The target is a DUF1652 domain-containing protein from Pseudomonas.

Target sequence: MNLPFEQARSILEDAFEPHACHVERNADLITLRIHASDSDDTFILTQVDAERIESIRALSQLILELRQELAVVLHRHQQGHGRQRSQSR

Starting binder sequence: MKKEYVAELARYNEDDEPFIEFFPGYVTVIADPAEDGKTADITIEFPDSGETYYIENVDIMVNERTGFLLAEAEFDNGKVEFLANKLPEFLQQ

Here is the predicted structure of the unmutated complex.
Amino acid sequence: MNLPFEQARSILEDAFEPHACHVERNADLITLRIHASDSDDTFILTQVDAERIESIRALSQLILELRQELAVVLHRHQQGHGRQRSQSR
Amino acid sequence: MKKEYVAELARYNEDDEPFIEFFPGYVTVIADPAEDGKTADITIEFPDSGETYYIENVDIMVNERTGFLLAEAEFDNGKVEFLANKLPEFLQQ
Repeated sequence: MNLPFEQARSILEDAFEPHACHVERNADLITLRIHASDSDDTFILTQVDAERIESIRALSQLILELRQELAVVLHRHQQGHGRQRSQSR
Repeated sequence: MKKEYVAELARYNEDDEPFIEFFPGYVTVIADPAEDGKTADITIEFPDSGETYYIENVDIMVNERTGFLLAEAEFDNGKVEFLANKLPEFLQQ
């Protein structure tokens, strides 16, 4: 059974705390932006087919994938931020 | 053939009010794939409780670009879905 978009969006927006998640739908494409709450740093920007959020099973798989990608990106960002912090490196 | 992953697990409900519940922390998943690569025997080890679960013939999918293992298994009280990968060392504790 199809999961209503507003319910899927609410679940997505709560799944990445403390980081913000913006969800937009345009036809059959869903745009997801996961970013820092207190800066312009964007950690993940991606588009997925709307079917990925149309069932709770598909949505759970998508969220697990994004949470793992976020963990990797955050670790790399911290390493890159250390290099950027020492831009004079 | 056996591969060890660190994974986050989620449980969901399709039949009532839909929800997704994430299990706290990361678990160890040991996958022993069949020759066709479409199923595997799965062992899940929960480090906090010490519990170990063994599930035979679980349907799996491995993303060859990322190495992610996606699987879904049914426990006595519902379905458990997980995405497993060999996570960076900083997440393996």

All structures and binding changes described here are computed predictions, and none has been checked by experiment.

## Trial 1

In the starting binder, I20 rests against target I11, I56, L59 and S60, and F19 grazes target I56. Binder E81 hydrogen-bonds to target S60 and Q61, and binder L87 meets target Q68. Is F19L/I20R/E81R/L87T neutral for binding?

Prediction: No, it is highly detrimental, and the starting design remains the running best. No reliable binding pose emerges. I20R may force a charge into a largely hydrophobic patch, though any of the substitutions could contribute.

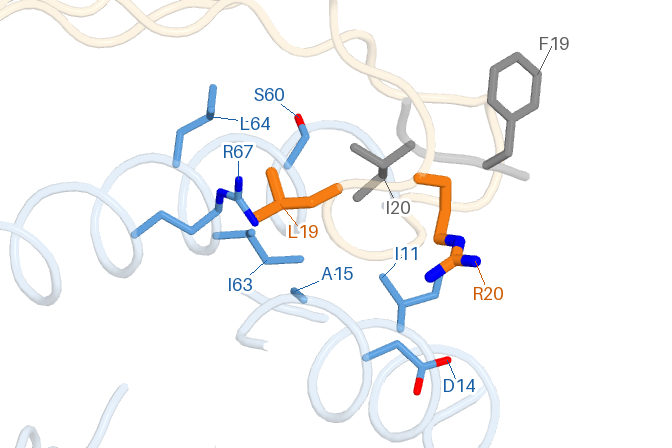
I20R and F19L overlaid on the earlier pose, with old side chains gray, new ones orange and target residues, including I11, S60 and I63, blue. In every panel, a dashed line is a polar contact in that particular model; the text counts only contacts that most of the models share.

## Trial 2

Binder E8 touches target L64 and forms a salt bridge with R67, while binder Y12 contacts target I56 and hydrogen-bonds to R57. Binder N85 skims target Q68, and binder F90 meets target H75. What does E8M/Y12M/N85Q/F90L do to binding?

Prediction: It severely impairs binding and is discarded. The variant cannot be placed with confidence. Losing the salt bridge is one plausible cause, but it is not tested separately.

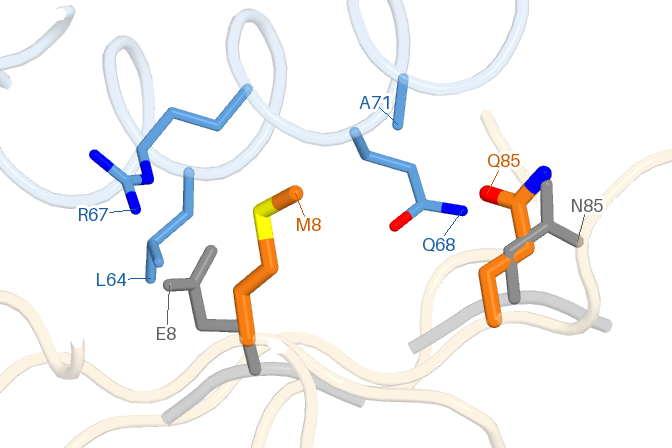
E8M and N85Q beside target L64, R67, Q68 and A71.

## Trial 3

Binder F19 grazes target I56, binder F68 lies against target Q68, and binder K79 and K86 make no lasting contact. What would you expect from F19P/F68M/K79E/K86Y?

Prediction: Expect stronger binding, probably. This becomes the running best. Binder P19 meets target I11 and I56, M68 keeps target Q68, Y86 reaches target Q68 and A71, and binder E79 stays unengaged. The pose shifts, bringing binder N63 to target E65 and Q68, and binder R65 to target E69. Broader coverage of this helix may outweigh contacts lost elsewhere, though no single substitution can be credited.

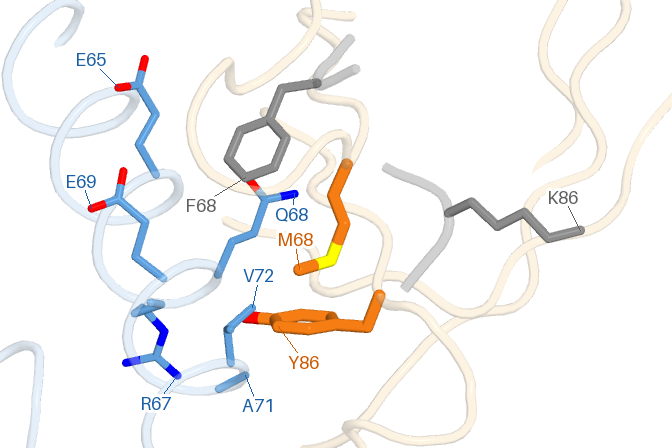
F68M and K86Y with target E65, Q68, A71 and V72.

## Trial 4

Binder E8 contacts target L64 and pairs with the charge of R67, while binder Y86 covers target Q68 and A71. Is E8L/Y86F a neutral change?

Prediction: No, it is very detrimental, so the running best stands. No dependable pose is found. Both substitutions remove polar groups, suggesting that the carboxylate, the hydroxyl or both matter here.

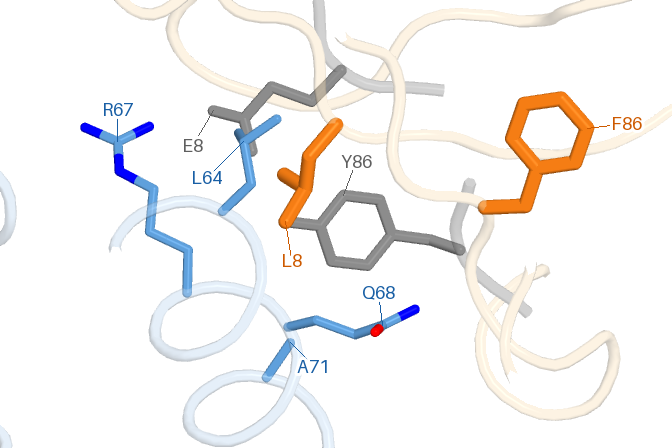
E8L and Y86F near target L64, R67, Q68 and A71.

## Trial 5

Binder Y12, on the first strand, leans on target I56 and R57. How does removing its hydroxyl with Y12F affect binding?

Prediction: It impairs binding and is not kept. F12 retains those target neighbours and adds S60. Despite some gains elsewhere, binder E8 loses its packing against target L64 and R67, and binder F22 loses target L64. The cost may lie in this loosening nearby.

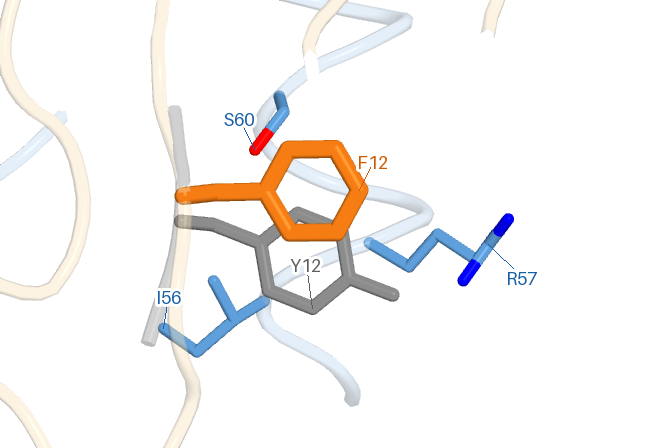
Y12F with target I56, R57 and S60.

## Trial 6

Binder I20, on the second strand, sits against target I56, L59 and S60, while binder Q92 only brushes target Q78. What would you expect from I20M/Q92Y?

Prediction: Weaker binding is likely, and the running best is unchanged. The variant's pose is uncertain. Branched isoleucine may suit this strand and patch better than flexible methionine, although Q92Y could share the blame.

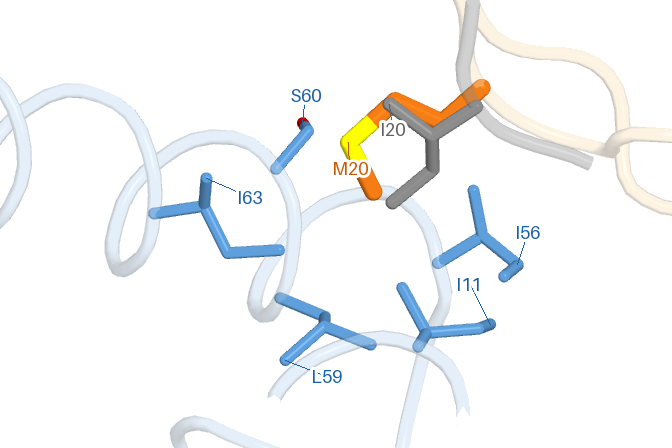
I20M among target I11, I56, L59, S60 and I63.

## Trial 7

Binder Y86, on the eighth strand, lies over target Q68 and A71. Is Y86S neutral as far as binding goes?

Prediction: No, it is strongly detrimental and is dropped. This substitution alone leaves no convincing pose. Serine offers a hydroxyl but little reach, so the current arrangement probably depends on the surface that tyrosine's ring supplies.

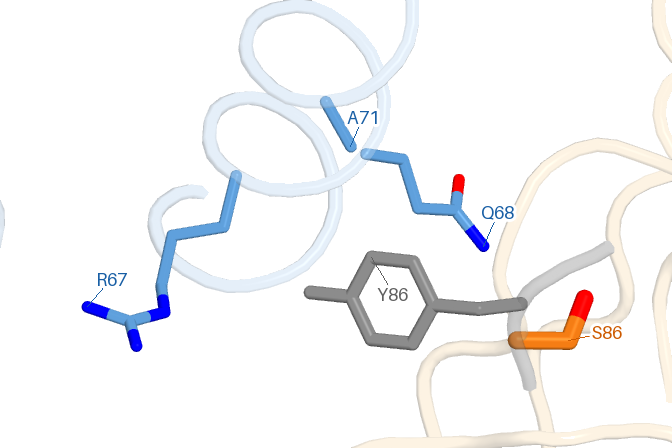
Y86S beside target R67, Q68 and A71.

## Trial 8

Binder A10 touches target L64, binder L83 just grazes it, and binder E14 meets target I56 from a loop. What does A10I/E14S/L83Q do to binding?

Prediction: It greatly impairs binding, and the running best holds. Without a trustworthy pose, the cause is unclear. Isoleucine's branch next to the backbone might fit poorly, or the short serine might give up a useful contact.

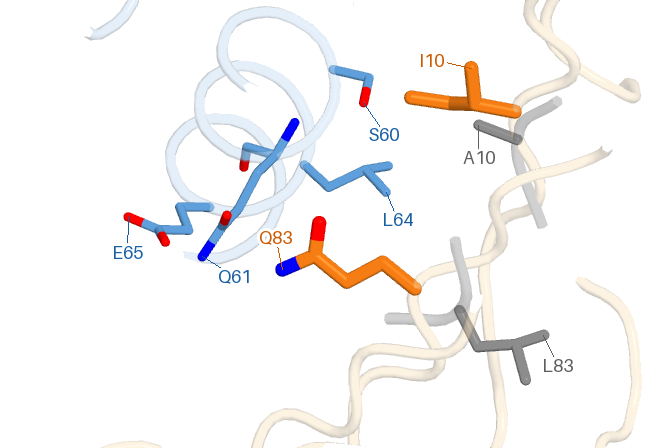
A10I and L83Q with target S60, Q61, L64 and E65.

## Trial 9

From the first strand, binder A10 offers only a methyl group to target L64. What would you expect if A10L were applied?

Prediction: Binding probably strengthens, and A10L joins the running best. L10 reaches target S60 and I63 as well as L64, although binder E8 and P19 lose some packing. Leucine appears to fill spare hydrophobic space. It branches farther from the backbone than isoleucine, which may matter, but A10I was never tried alone.

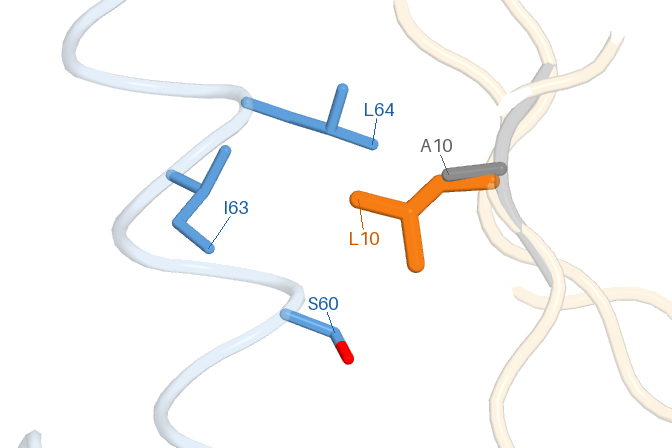
A10L against target S60, I63 and L64.

## Trial 10

On the binder's eighth strand, F82 now spans target R57, S60, Q61 and L64, and binder A84 meets target L64 and Q68. Is F82D/A84S neutral?

Prediction: No, it is detrimental and is set aside. D82 makes no lasting contact, S84 only skims target L64, and binder N85 and Y86 lose their contacts with target Q68. Small polar side chains probably cover target L64 poorly, loosening the strand.

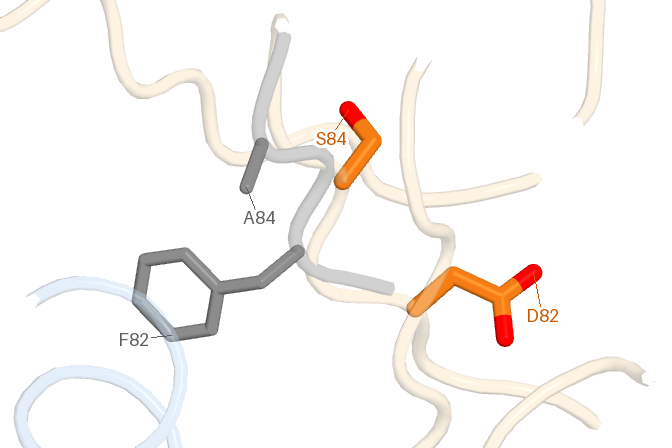
F82D and A84S, with the old binder laid onto the new pose and no target residue near enough to draw.

## Trial 11

Binder N63 hydrogen-bonds to target Q68 and the backbone of target E65, while binder Q92 has no steady partner. How does N63K/Q92S affect binding?

Prediction: It sharply impairs binding, leaving the running best in place. K63 gains a salt bridge to target E65 but loses the hydrogen bonds, and S92 stays unengaged. The pose shifts, and binder R65 and T66 lose packing against target E69. The charge pair seemingly cannot replace the amide's precise bonding, though N63K is not isolated.

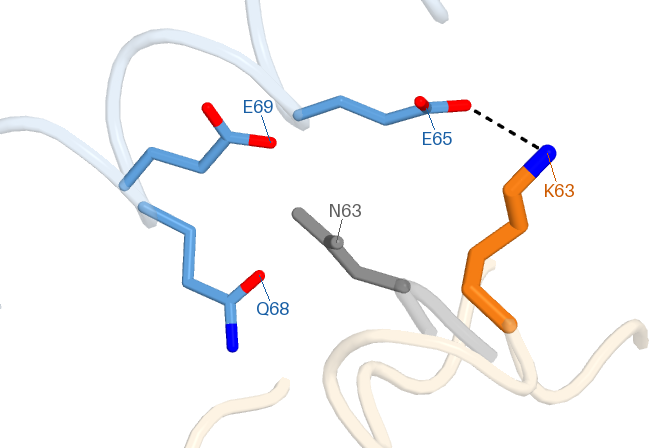
N63K near target E65, Q68 and E69.

## Trial 12

Binder L70, on the seventh strand, nestles against target L64, E65 and Q68. What would you expect from L70Q?

Prediction: Expect weaker binding, most likely, so the running best keeps leucine. Q70 hydrogen-bonds to target Q68 but gives up L64 and E65, and binder N63 and Y86 also lose packing. In this setting, the new bond apparently does not repay those losses.

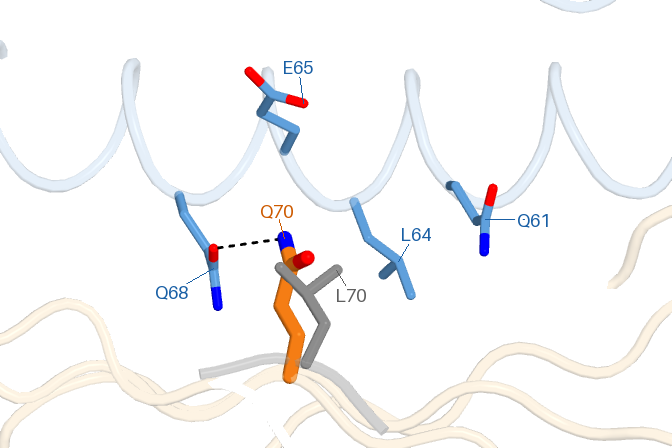
L70Q with target Q61, L64, E65 and Q68.

## Trial 13

Binder P33 and A34 have no steady target contact, and binder N85 makes a backbone hydrogen bond with target Q68. Is P33F/A34S/N85L a neutral change?

Prediction: No, it is beneficial, and all three substitutions carry forward. L85 preserves the backbone bond, while F33 and S34 remain unengaged. Binder R65 gains a hydrogen bond to target T46, and binder M68 reaches target V72. The substituted residues' own contacts do not explain the gain, which may be indirect.

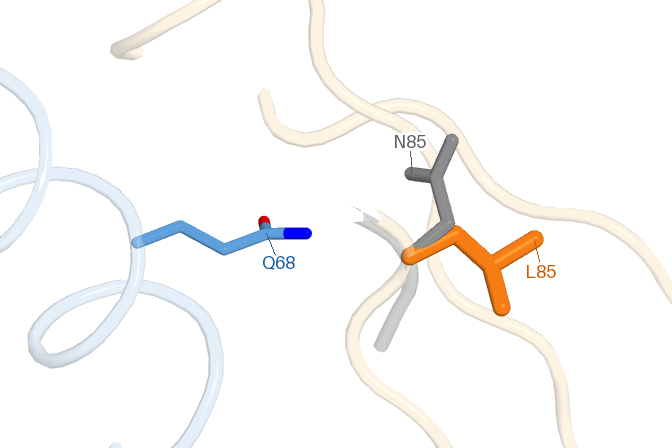
N85L beside target Q68.

## Trial 14

Binder Y12 now contacts target I56, R57 and S60, and binder L70 contacts target L64 and E65. What does Y12M/L70Q do to binding?

Prediction: It enhances binding, and the pair enters the running best. M12 keeps the same neighbours, while Q70 makes only glancing contact. Binder E72 gains a hydrogen bond to target Q61, and binder R65 forms a salt bridge with target E65, though it also nears the like charge of target R52. Since L70Q alone hurt an earlier design, flexible methionine or the changed background may allow a better fit.

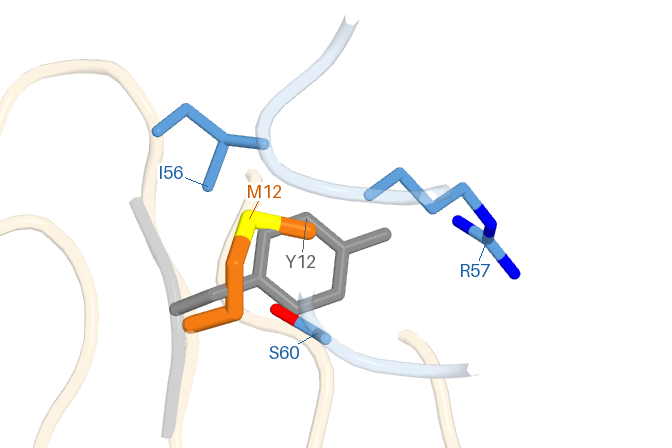
Y12M against target I56, R57 and S60.

## Trial 15

In the binder's helix, F90 rests on target A71, V72 and H75, while the binder's terminal Q93 brushes target H75, Q78 and Q79. What would you expect from F90L/Q93R?

Prediction: Binding probably weakens, and neither substitution is kept. L90 has the same partners, and R93 makes a backbone hydrogen bond with target Q78, but binder M68 loses target V72 and binder R65 loses target L66. The larger aromatic ring may seat this end better, although Q93R could also be responsible.

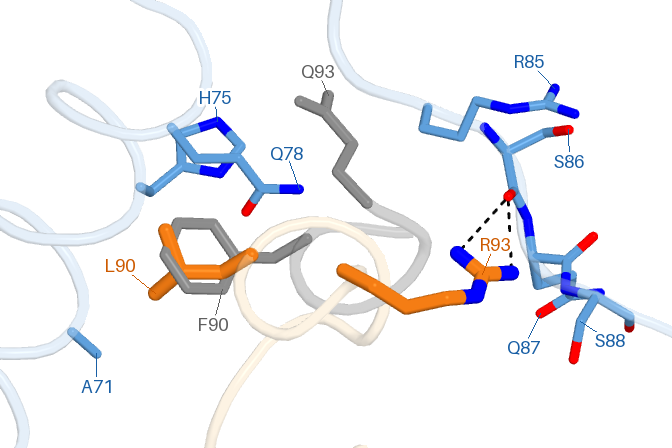
F90L and Q93R near target A71, H75 and Q78.

## Trial 16

Binder M68 touches target Q68 and V72, and binder Y86 covers target Q68 and A71. Binder E72 forms a salt bridge with target R57 and a hydrogen bond with Q61. Is M68N/E72Q/Y86S neutral for binding?

Prediction: No, it is highly detrimental, and the running best stands. No reliable pose remains. Y86S was very damaging alone and may suffice here, so the costs of the other substitutions are unknown.

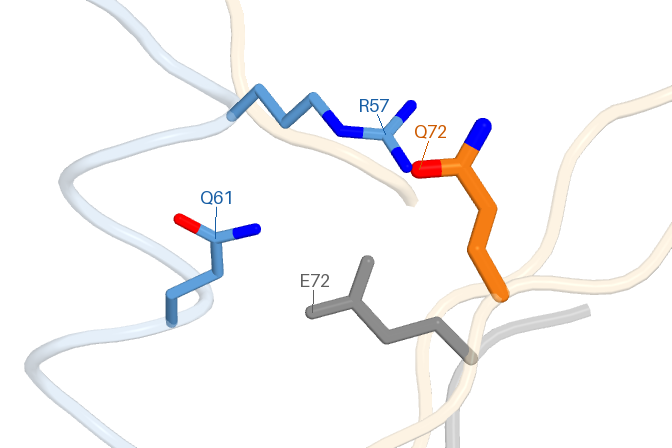
E72Q overlaid on the earlier pose, with target R57 and Q61.

## What the predictions favor

The overall best design comes from trial 14 and is predicted to bind far better than the start. It carries A10L/Y12M/F19P/P33F/A34S/F68M/L70Q/K79E/N85L/K86Y.

Final binder sequence: MKKEYVAELLRMNEDDEPPIEFFPGYVTVIADFSEDGKTADITIEFPDSGETYYIENVDIMVNERTGMLQAEAEFDNGEVEFLALYLPEFLQQ

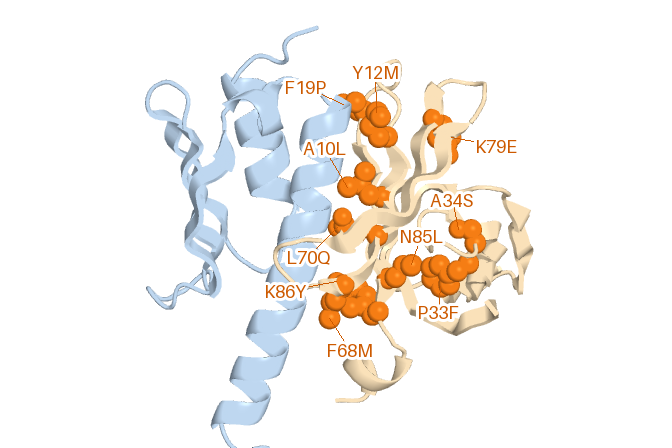
The final complex, with the target pale blue, the binder pale orange and side chains that differ from the start as orange spheres.

The predictions favor binder strands that lay hydrophobic side chains along the target's helical surface from I56 to H75. Binder L10, F82 and A84 surround target L64, while binder M12, P19 and I20 cover target I56. Farther along, binder M68 and the aromatic Y86 and F90 cover the stretch from target Q68 to H75. Leucine at 10 and tyrosine at 86 have direct support from single substitutions.

Around this core, the models favor specific polar partners: acidic binder E8 for target R67, acidic binder E72 and E74 for target R57, the amide of binder N63 for target E65 and Q68, and basic binder R65 for target E65 and E69.

The predictions argue against serine at binder position 86 and phenylalanine at 12, and support glutamine at 70 only in the later design with M12. Less certainly, because the substitutions came in groups, they favor keeping the acid at 8, the amide at 63 and the ring at 90, and avoiding charged side chains at 20 and 82.